# Shaping a minibinder against blasticidin-S acetyltransferase

Let us begin with the surface the binder covered. On our target, blasticidin-S acetyltransferase, it was a stretch of β-sheet with backbone available for hydrogen bonding and a face of aliphatic and aromatic side chains, bordered by a helix rich in arginine. All the structures and outcomes here were computed, so every effect on binding is a prediction and none was measured.

The target sequence: MLSLPRLQTVNDERSPALRALRRTPVMEARPLEVYATYACGERGELAGGLVGHVQWQWLHVDLLWVDAGARGAGLGSRLIARAEARAREEFGCIGSQVETWDFQAPGFYQRVGYRLAASIPDYPPGITSHLLVKEL

The starting binder, 64 residues long: PEIIEVEVRPDPNPPPDPGIVYLRFYVPPDAPREAAEKLAGIVARLLDRVPGARVHVAVVPEGQ

The binder's first strand paired with the target's sheet, E2 and I4 making backbone hydrogen bonds to target C40 and Y38. Between them, binder I3 nestled against L75, R78, L79 and R82 of the target helix, while binder E5 and E7 formed salt bridges with its arginines. The binder's own helix lay across the sheet, over target Y38, L46, V51 and L63.

We will compare each trial with the best design up to that point, which I call the reference. Swaps always refer to the binder.

## 1. E7A and I42L

We start with E7A in the second strand and I42L in the helix, which together came out level with the reference in the prediction. Alanine gave up a salt bridge to target R86 but also escaped the like charge of target E90, so the effects may have cancelled. I42 had only grazed target L63, and leucine found no lasting partner. Neither swap was kept.

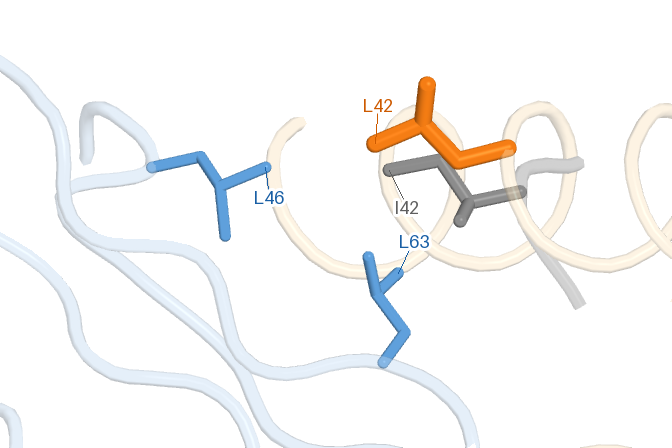
I42L beside target L46 and L63, with the old side chain gray, the new one orange and target residues blue. These views use one predicted model apiece and draw its polar contacts as dashes; the text goes by what most predictions agree on, which may be fewer bonds.

## 2. K38E

K38E reversed a charge on the binder helix, and the prediction was a draw. Glutamate rested against target L46, which lysine had merely brushed, and binder L39 reached target W65. The extra contact brought no evident benefit, so the reference stood.

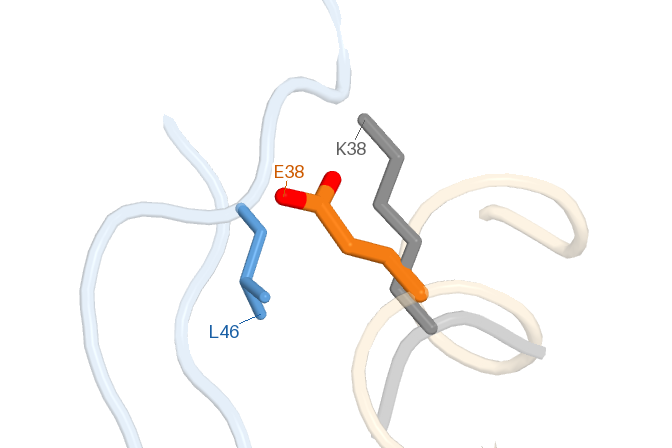
K38E shown with target L46.

## 3. P51L

Further along the helix, P51L came out ahead in the prediction and gave us a new reference. Neither proline nor leucine held a steady contact with the target, so the interface did not explain this. Proline lacks the backbone NH used in helical hydrogen bonds, and leucine may simply have suited the binder's fold better.

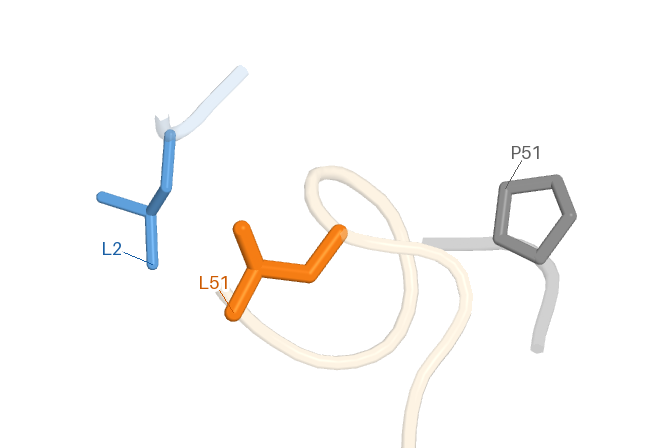
P51L and target L2, with the old binder superimposed on the new pose.

## 4. V6P

V6P, in the loop between the binder's first two strands, came out ahead in the prediction and was carried forward. Notice what it gave up. Valine had touched target A36 and Y38 and hydrogen-bonded through its backbone to target A36 and R86; proline kept only the Y38 contact. Binder P32 and A36 also lost interactions with that tyrosine, while binder E5 gained a hydrogen bond to target Y35. Perhaps the rigid ring held the loop in a useful shape that outweighed the losses.

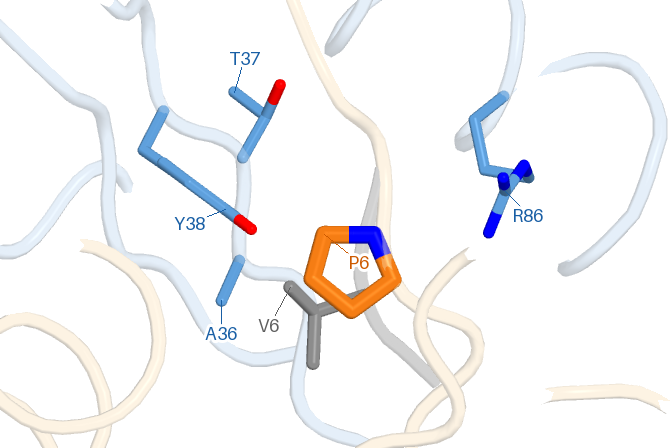
V6P among target A36, T37, Y38 and R86.

## 5. L46V

Shortening a helix side chain with L46V put the design ahead in the prediction, and it became the reference. Leucine had been touching target V51 and D62; valine held both and added L63. Binder L23, V50 and L51 also met target V34, D62 and H53, respectively. My reading is that the smaller residue let the helix settle more snugly onto the sheet.

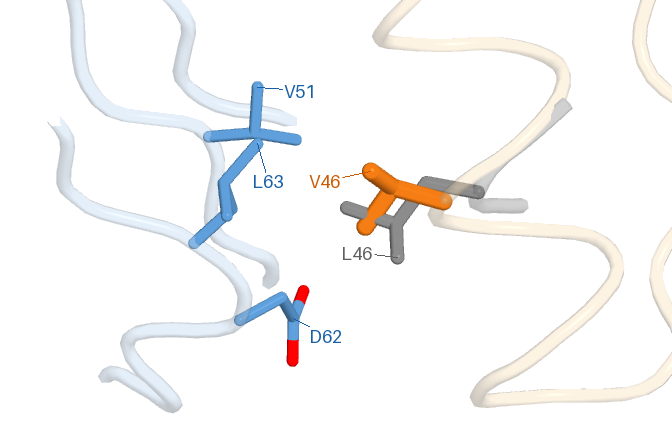
L46V with target V51, D62 and L63.

## 6. R9F

R9F, in the second strand, came out behind in the prediction and was dropped. Arginine had formed a salt bridge with target E90, whereas phenylalanine found nothing to hold. Binder E7 now paired with target R86 but also sat near E90. Removing a positive charge beside those acidic groups was a plausible cost.

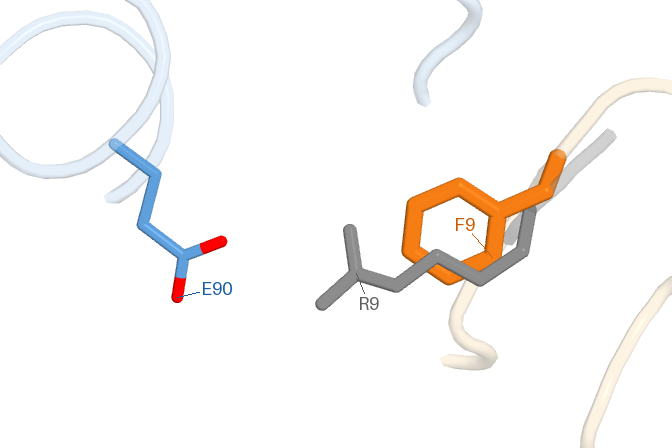
R9F shown with target E90.

## 7. R9H and A31M

Here R9H was combined with A31M, in the loop before the helix, and the pair fell far behind in the prediction. Histidine also lost the bridge to target E90. Methionine leaned on target Y38, which alanine had hardly reached, but binder P1, P32 and A35 let go of target L75, C40 and L46, respectively. Its bulk may have disturbed the nearby fit, although we cannot divide the blame between the swaps. Both were discarded.

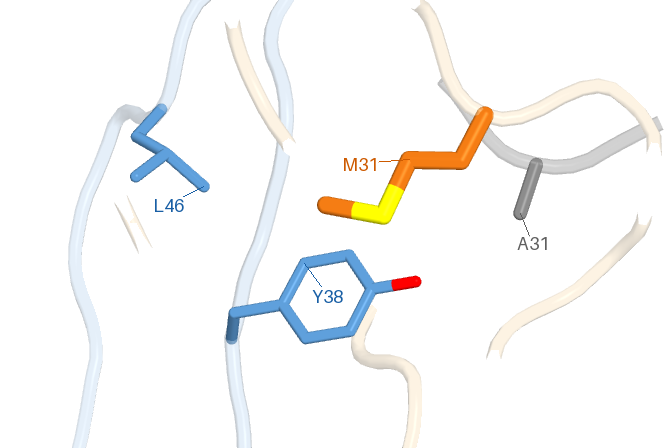
A31M beside target Y38 and L46.

## 8. A36M

On the binder helix, A36M finished even with the reference in the prediction and was not kept. Methionine made fuller contact with target Y38 than alanine had, and some other helix contacts appeared. However, binder A35 left Y38, and binder E2 lost its backbone bond to target C40. It looked like an exchange of contacts with no net gain.

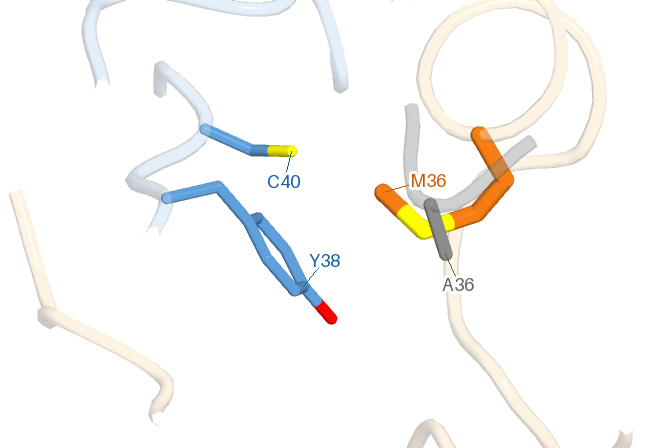
A36M near target Y38 and C40.

## 9. I4V and A31M

With I4V in the first strand and A31M in the loop, the design came out far behind in the prediction, leaving the reference in place. Valine preserved isoleucine's interactions with target T37 and Y38, and methionine again pressed on Y38. Despite gains elsewhere, binder E2 and P32 lost hold of target C40, and binder P1 left target L75. Both designs carrying A31M thus shared losses and fared badly. That made methionine the suspect, though it was never tested alone.

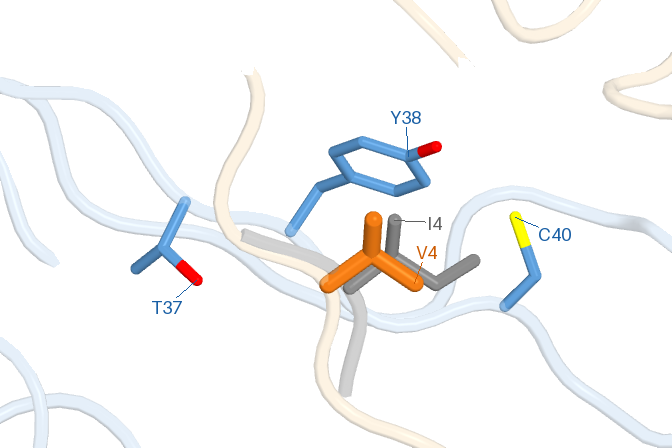
I4V alongside target T37, Y38 and C40.

## 10. V46M

Back on the helix, V46M landed behind in the prediction, so valine stayed. Methionine kept the contacts with target D62 and L63 but lost V51. Valine had now outperformed two longer hydrophobic residues here, suggesting that this spot on the sheet suited a compact side chain.

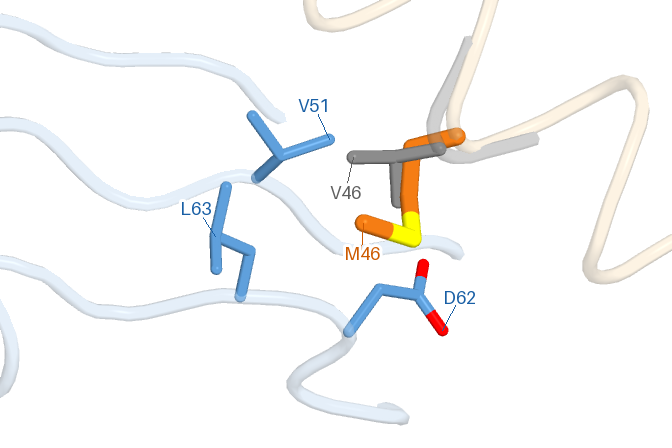
V46M with target V51, D62 and L63.

## 11. F25M and L39F

F25M in the third strand and L39F in the helix came out ahead together in the prediction, and both entered the reference. Leucine had rested on target Y38; phenylalanine spread across target A36, T37, Y38, L46, V51 and W65. Meanwhile, binder position 25 gave up target A36 and only skimmed Y38. A broad ring seems well matched to this largely hydrophobic patch, but methionine may have made room for it, so the credit belongs to the pair.

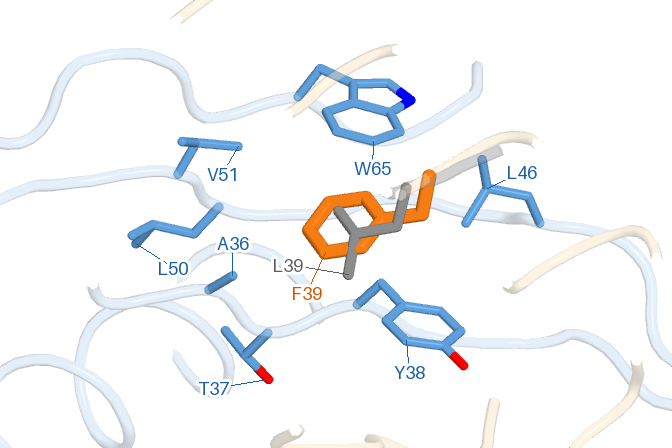
L39F amid target A36, T37, Y38, L46, L50, V51 and W65.

## 12. E2Y and E5D

E2Y in the first strand, with E5D in the following loop, left the prediction essentially unchanged. Tyrosine retained the backbone bond to target C40 and also lay against that residue. Aspartate kept the salt bridge to target R82, added one to R86, and hydrogen-bonded to T37 instead of Y35. Backbone pairing and negative charge both survived, which may explain the tie. Neither swap was adopted.

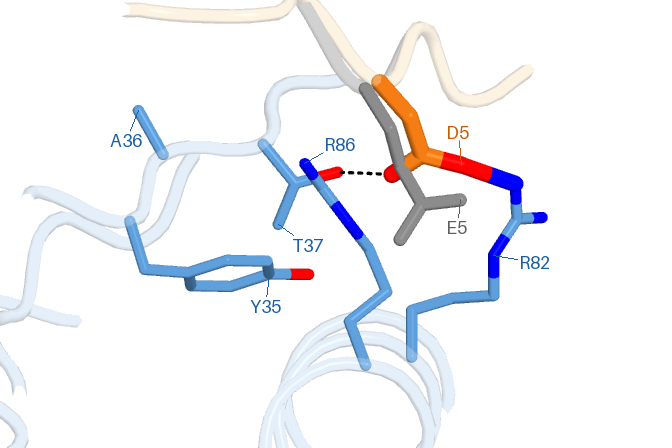
E5D with target Y35, A36, T37, R82 and R86.

## 13. R9K and A53L

The strand swap R9K and the loop swap A53L came out level in the prediction and were set aside. In this reference, binder R9 no longer had a steady target partner, so lysine had no bridge to lose, and it preserved the charge. Leucine made only glancing contact with target L32, where alanine had made none.

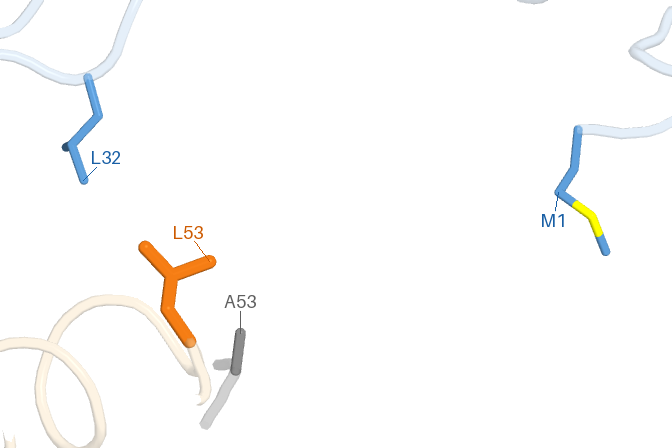
A53L near target M1 and L32.

## 14. A36V

A36V, on the helix, tied with the reference in the prediction, and alanine remained. Valine sat more fully against target Y38, as methionine had. Apparently, extra hydrophobic contact from this position counted for little.

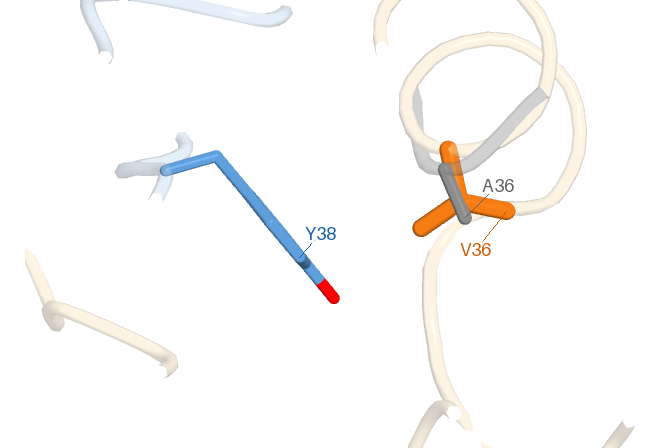
A36V beside target Y38.

## 15. A53Q

In the loop after the helix, A53Q came out neither ahead nor behind in the prediction and was not retained. Neither alanine nor glutamine engaged the target steadily. Together with the leucine result, this suggested a tolerant position outside the main interface.

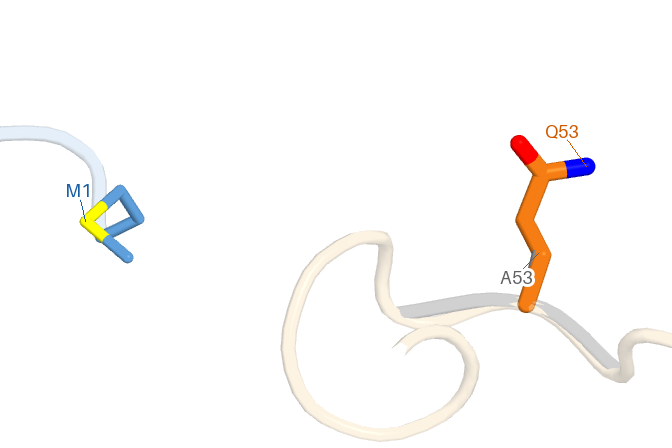
A53Q shown with target M1.

## 16. P32D

P32D placed a charge in the loop before the helix, and the design drew level in the prediction. Proline had touched target C40 and G44, while aspartate kept only G44. Binder A35 lost target L46, but binder I4 picked up C40, perhaps compensating. The reference kept its proline.

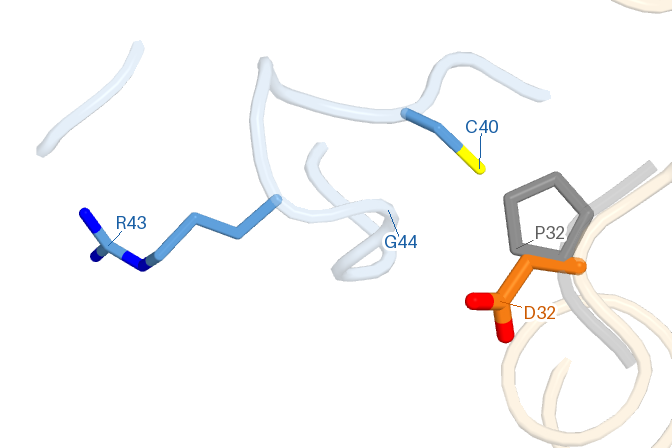
P32D near target C40, R43 and G44.

## 17. V8W

Putting a large ring on the second strand with V8W produced a tie in the prediction. Tryptophan kept valine's contact with target V34, extended to target A36 and hydrogen-bonded to its backbone. Binder P6, however, shifted from that alanine to target T37, so the ring may partly have taken over surface already covered. Valine stayed.

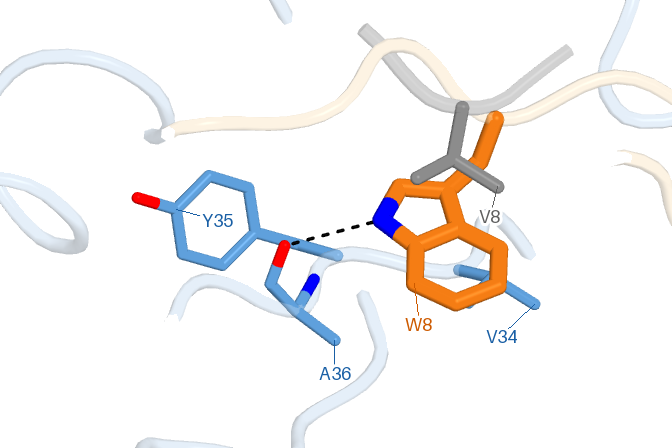
V8W alongside target V34, Y35 and A36.

## 18. V43I

V43I lengthened a helix side chain by one carbon and came out even in the prediction, so the reference held. Valine had touched target V51; isoleucine met target A36 instead, which binder P6 relinquished. One hydrophobic contact seems to have stood in for another.

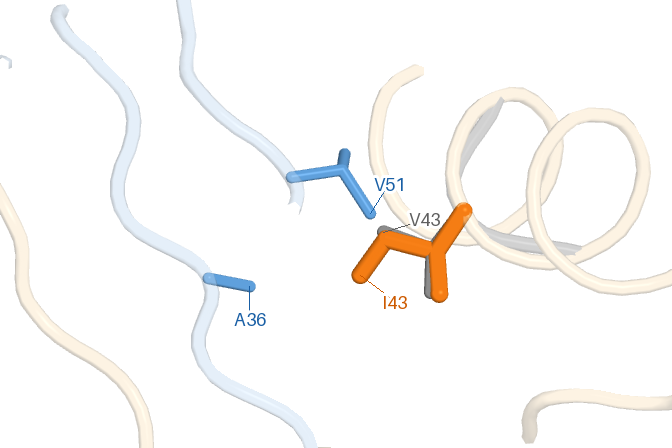
V43I with target A36 and V51.

## What the predictions favor

The best design overall was the reference from trial 11, carrying V6P, F25M, L39F, L46V and P51L. It came out far ahead of the start in the prediction, and its interface was modelled with confidence.

Its sequence: PEIIEPEVRPDPNPPPDPGIVYLRMYVPPDAPREAAEKFAGIVARVLDRVLGARVHVAVVPEGQ

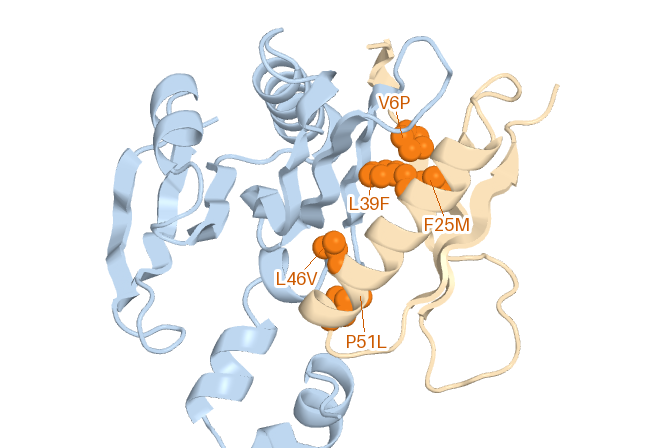
The whole final complex, with the target pale blue, the binder pale orange and side chains that differ from the start as orange spheres.

So what does this target ask of a binder? Along the sheet, the predictions favor a strand whose positions 2 and 4 pair with the backbone of target C40 and Y38. The best design supported this with a hydrophobic I3 against the target helix, an acidic residue at 5 near target R82, and proline at 6.

Across the sheet's face, they favor a helix with hydrophobic side chains of the appropriate size. That means phenylalanine at 39, accompanied by methionine at 25, for the patch around target Y38, V51 and W65. It means compact valine at 46 against target V51, D62 and L63, and leucine in preference to proline at 51. Binder positions 8, 36, 38, 43 and 53 tolerated the alternatives tried.

The predictions argue against longer side chains at binder position 46, against removing the positive charge at 9 when it pairs with target E90, and, more tentatively, against bulk at 31. Above all, they favor attention to the whole fit, because a side chain that touched more of the target often left the design no further ahead.